The target is an RNA-binding protein from Desulfuromonadaceae, possibly a single domain of it: MLVDFYVGNIAFETTEEELQKLFEVAGKVRSIHMITDHQTGQFKGCAYVKMADVKVREVVDTLDGALLGPRKIEVSEARPQKPGPPARPGSGKKPNRPGKRRL

The starting design is a 70-residue minibinder: LPPRIRLTRKARMLYAVKLVKEGKSAREAFREAGVSRREARESARRYRDSLNDNGVSDREMEAMIRAVPQ

The site spans two helical stretches of the target and a neighboring strand. The binder's N-terminal loop runs along that strand, with backbone hydrogen bonds to the target's Leu67 and Gly69. Its first helix lies against the target's Val25, Asp61 and Thr62, and its third helix reaches Arg57 and Glu58. All structures and outcomes described here are computed predictions of the interface, not measurements.

## Leu14Met in the first helix

Leu14Met ranks about level with the starting design, which remains the running best. The binder's leucine rests against the target's Asp61, whereas methionine only grazes Thr62. Trading a branched hydrophobic side chain for a flexible one appears to matter little here.

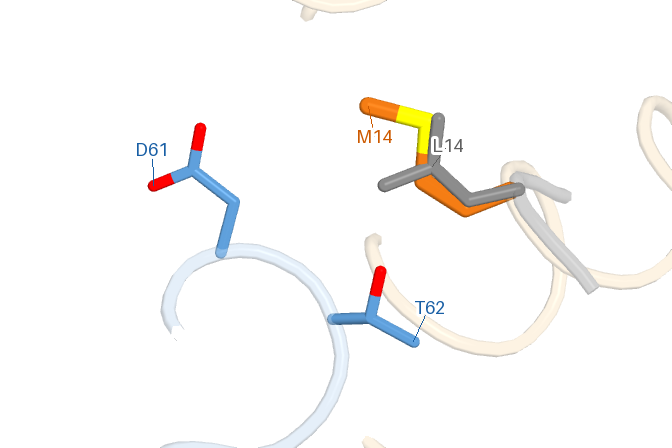
Leu14Met is shown beside the target's Asp61 and Thr62, with the old side chain in gray, the new one in orange and target residues in blue. These views use one predicted model apiece and draw its polar contacts as dashes; a bond that most other predictions lack is treated as absent in the text.

## Ala11Lys in the first helix

Ala11Lys ranks worse and is dropped. Alanine sets its methyl group against the target's Thr62, but with lysine the binder has no reliably predicted placement. A long, charged side chain probably cannot fit where the helix comes so close to the target.

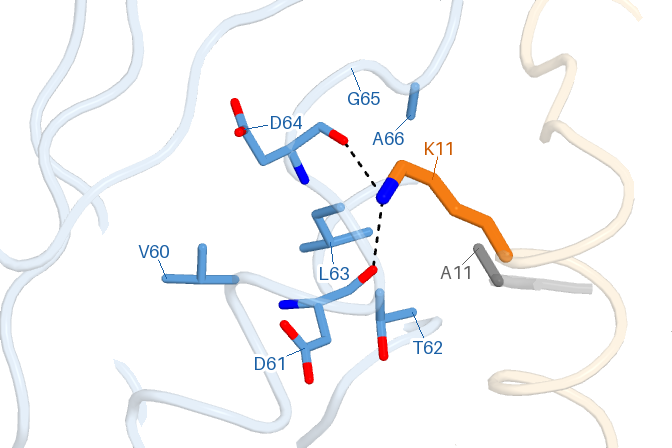
Ala11Lys is shown with the target's residues from Val60 to Ala66.

## Arg4His in the N-terminal loop

Arg4His is predicted to destabilize the complex and is set aside. The binder's arginine forms salt bridges with the target's Glu13 and Glu18, and its backbone hydrogen-bonds to Gly69. Histidine is shorter and mostly uncharged, but the variant's binding geometry is too uncertain to show which difference matters.

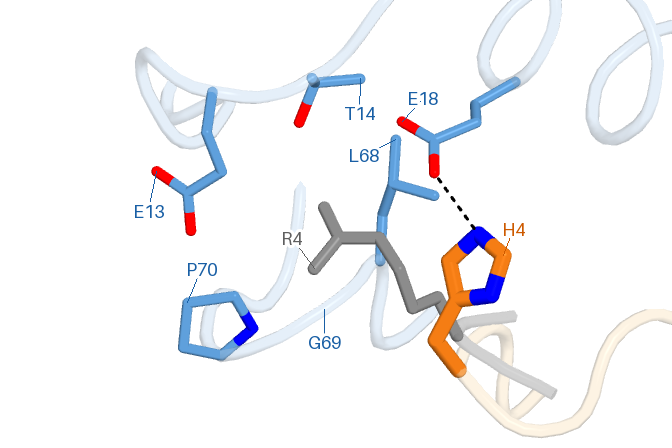
Arg4His is shown near the target's Glu13, Glu18 and Gly69.

## Gly34Met in a loop

Gly34Met leaves the ranking essentially unchanged and is not kept. Neither glycine nor methionine makes lasting contact with the target, so the added hydrophobic side chain has no evident partner.

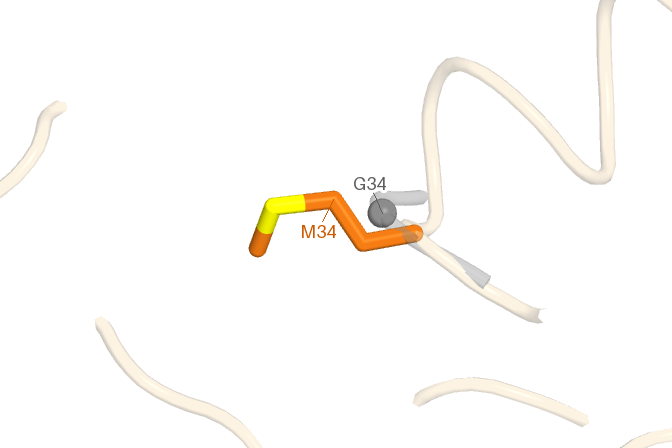
Gly34Met is shown with no target residue near enough to draw.

## Arg4Asn in the N-terminal loop

With Arg4Asn, the design ranks about the same, and arginine stays. The salt bridges give way to a hydrogen bond with the target's Glu18, while the backbone bond to Gly69 survives. A neutral amide serves about as well as arginine, so lost charge alone is unlikely to explain the histidine result.

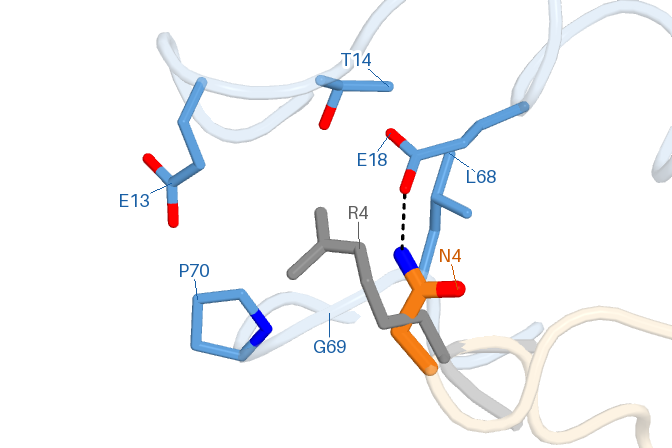
Arg4Asn is shown with the target's Glu13, Glu18 and Gly69.

## Tyr15Gln in the first helix

Tyr15Gln ranks better and becomes the running best. Tyrosine lies against the target's Val25, while glutamine only brushes Val25 and Thr62. The binder's Pro2 also loses contact with the target's Lys21, and its Lys18 with Val25. These losses do not explain the gain, though a slimmer side chain may let the helix settle more comfortably than an aromatic ring does.

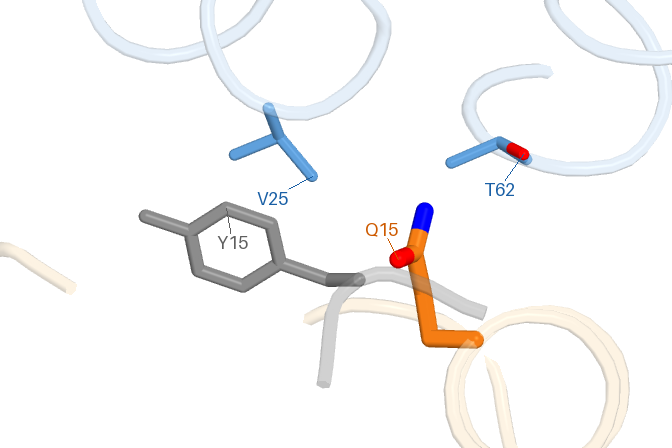
Tyr15Gln is shown beside the target's Val25 and Thr62.

## Ile5Asp in the N-terminal loop

Ile5Asp ranks far worse than the running best. Isoleucine nestles against the target's Lys21, Leu22 and Leu68, and with aspartate no dependable binding arrangement emerges. The likely cost is twofold: hydrophobic packing is lost, and a carboxylate would have to give up its water to sit between leucines. Isoleucine is retained.

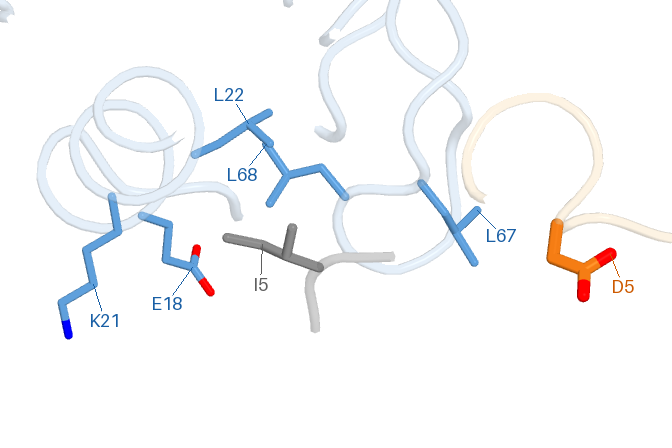
Ile5Asp, with the variant superimposed on the earlier design's pose, is shown near the target's Lys21, Leu22 and Leu68.

## Arg6Met in the N-terminal loop

Arg6Met is predicted to destabilize the complex and is discarded. Both residues lie against the target's Leu67 and hydrogen-bond to it through the backbone, so the contacts offer no explanation. Arginine's charge may help at longer range, since the site carries several acidic residues.

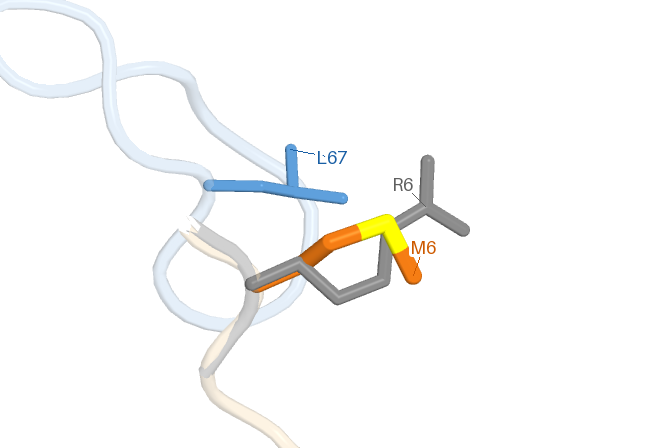
Arg6Met is shown against the target's Leu67.

## Thr8Phe in the N-terminal loop

Thr8Phe ranks much worse, and threonine stays. In the running best, threonine sits against the target's Gly65, whereas the phenylalanine variant cannot be placed with confidence. Glycine lets a partner approach the backbone closely, which plausibly leaves too little room for a large ring.

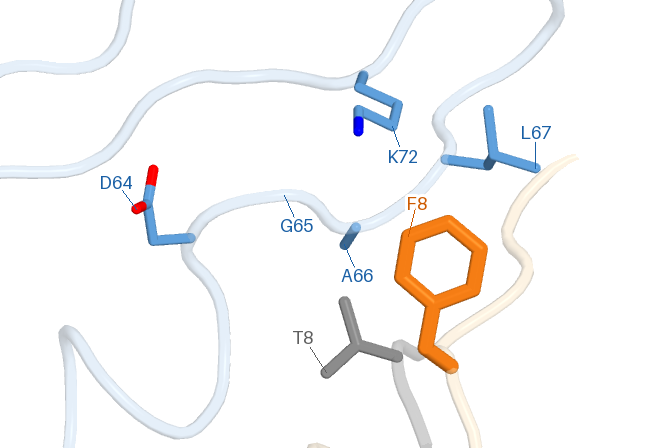
Thr8Phe is shown with the target's Asp64, Gly65, Ala66, Leu67 and Lys72.

## Asp53Ala in the third helix

Asp53Ala is predicted to stabilize the complex, and it joins Tyr15Gln in the running best. The binder's aspartate formed a salt bridge with the target's Arg57 in the starting design, but by this stage it merely rests against it. Alanine keeps that contact and adds a hydrogen bond from its backbone to Arg57, while the binder's Ser50 gains a hydrogen bond to the target's Asp61. Removing a negative charge near the target's Glu58 and Asp61 may allow the helix to seat better.

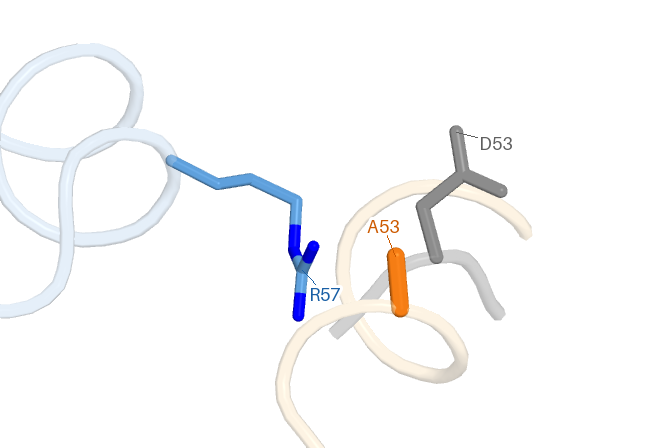
Asp53Ala is shown beside the target's Arg57.

## Arg4His on the Tyr15Gln + Asp53Ala background

Arg4His ranks worse in this setting too, and is not adopted. Histidine keeps the backbone bond and the contact with the target's Gly69, but replaces arginine's salt bridge to Glu18 with a hydrogen bond. Asparagine made similar hydrogen bonds without penalty, so the ring's shape may be the difficulty, although the contacts do not establish this.

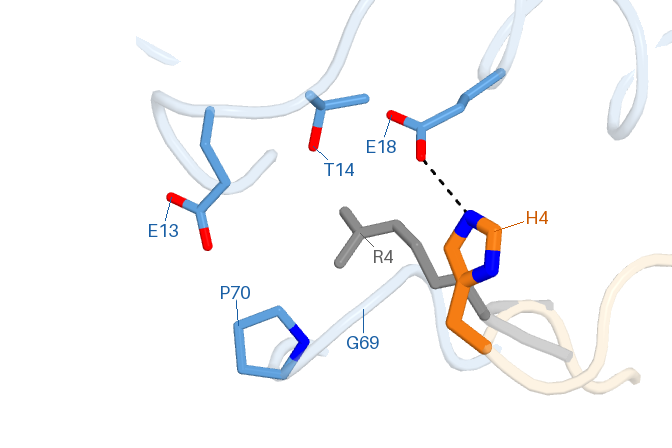
Arg4His is shown with the target's Glu13, Glu18, Gly69 and Pro70.

## Arg6Tyr in the N-terminal loop

Arg6Tyr brings a large drop in rank and is left behind. Tyrosine preserves both the packing and the backbone bond with the target's Leu67, but the binder's Arg4 no longer lies against the target's Glu18. That change hardly accounts for so large an effect. Both methionine and tyrosine remove a positive charge, and the rigid ring may also disturb the loop.

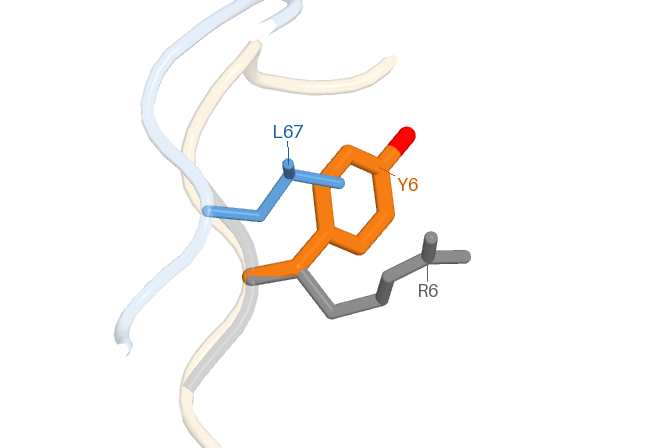
Arg6Tyr is shown next to the target's Leu67.

## Ala11Gly in the first helix

Ala11Gly ranks far better and is carried into the running best. Alanine presses on the target's Thr62, whereas glycine only skims Asp61 and Thr62. New contacts appear elsewhere: the binder's Pro2 meets the target's Lys21, Leu14 meets Thr62, and Lys18 meets Ala26. The binder's Lys10, however, loses a salt bridge to Asp61.

Glycine usually costs helix stability, but here removing the methyl group seems to let the surrounding residues fit more closely. Tight space would also account for the lysine result at this position.

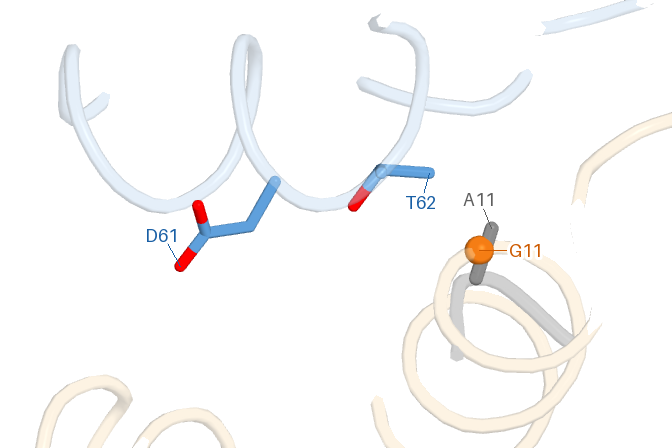
Ala11Gly is shown facing the target's Asp61 and Thr62.

## Lys10Arg in the first helix

Lys10Arg makes no appreciable difference to the ranking, so lysine remains. Both side chains lie against the target's Asp61, and arginine adds a hydrogen bond to that residue's backbone. Meanwhile the binder's Asn54 loses contact with the target's Arg57, which may offset the gain.

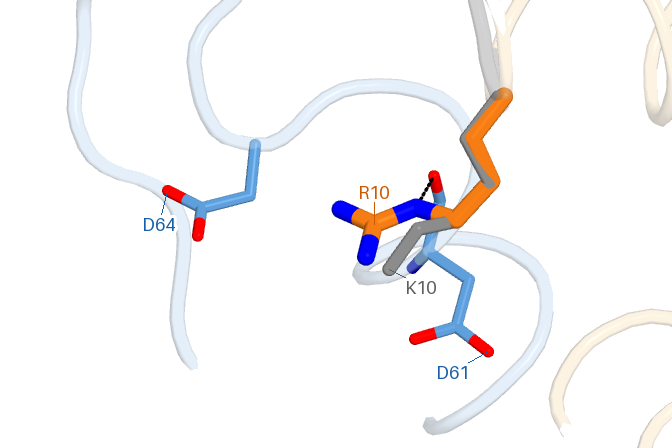
Lys10Arg is shown near the target's Asp61 and Asp64.

## Ala53Leu in the third helix

Ala53Leu ranks on a par with the running best, and alanine is kept. Each residue rests against the target's Arg57, and the extra bulk finds no new partner. This suggests that the earlier gain here owes more to removing aspartate than to alanine's small size.

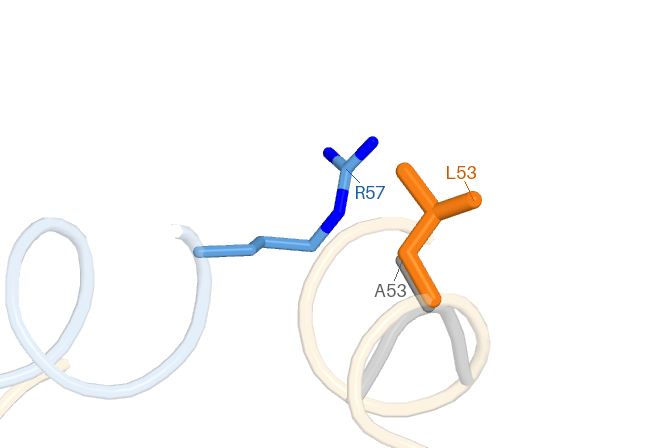
Ala53Leu is shown beside the target's Arg57.

## Arg4Glu in the N-terminal loop

Arg4Glu ranks about the same, leaving the running best unchanged. The salt bridge with the target's Glu18 is replaced by a close approach of like charges, while the backbone bond to Gly69 persists. Tolerance of a charge reversal suggests that the salt bridge contributes little, perhaps because water screens it. Why histidine alone fares worse remains unresolved.

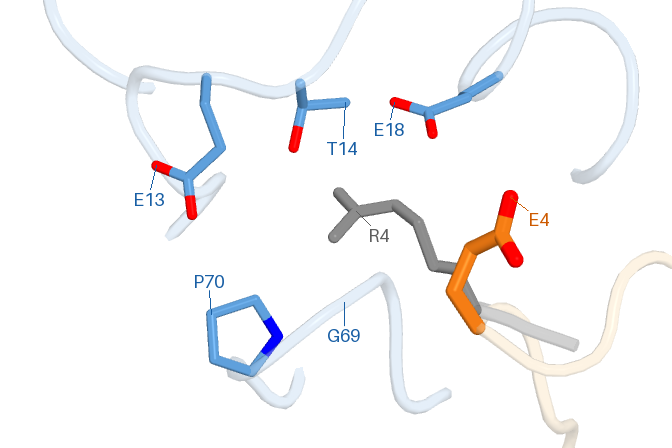
Arg4Glu is shown with the target's Glu13, Glu18 and Gly69.

## The final design

The best design overall is Ala11Gly + Tyr15Gln + Asp53Ala, which ranks far better than the start and has a confidently predicted interface: LPPRIRLTRKGRMLQAVKLVKEGKSAREAFREAGVSRREARESARRYRDSLNANGVSDREMEAMIRAVPQ

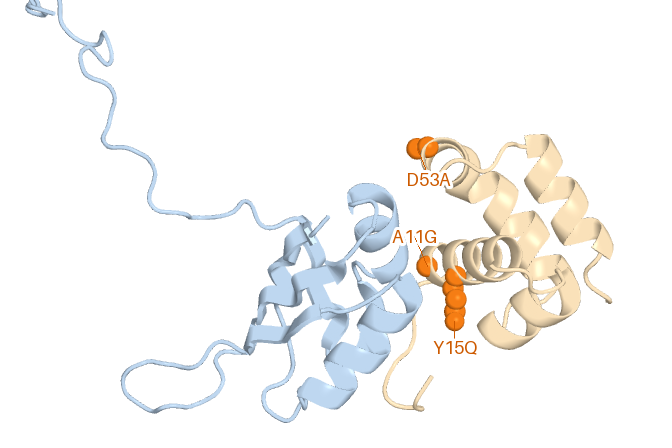
The whole final complex is shown with the target in pale blue, the binder in pale orange and the side chains that differ from the start as orange spheres.

## What this target wants from a binder

The predictions favor an N-terminal loop that pairs with the target's backbone, through binder position 4 to Gly69 and position 6 to Leu67. Between them, a hydrophobic side chain such as Ile5 suits the target's Leu22 and Leu68. Arginine is preferred at position 6 and a compact threonine at position 8, while position 4 accepts arginine, asparagine or glutamate.

In the binder's first helix, the predictions favor glycine at position 11, facing the target's Thr62, and glutamine over tyrosine at position 15, beside Val25. Lysine or arginine serves at position 10, and leucine or methionine at position 14, although methionine was tried only in the starting design. In the third helix, an uncharged residue at position 53 suits the target's Arg57, while the binder's Ser50 and Asn54 hydrogen-bond to Asp61.

The computed results argue against histidine at binder position 4, aspartate at 5 or 53, methionine or tyrosine at 6, and bulky side chains at 8 or 11. Overall, they favor a close fit with the hydrophobic anchor preserved, more than added bulk or any individual salt bridge.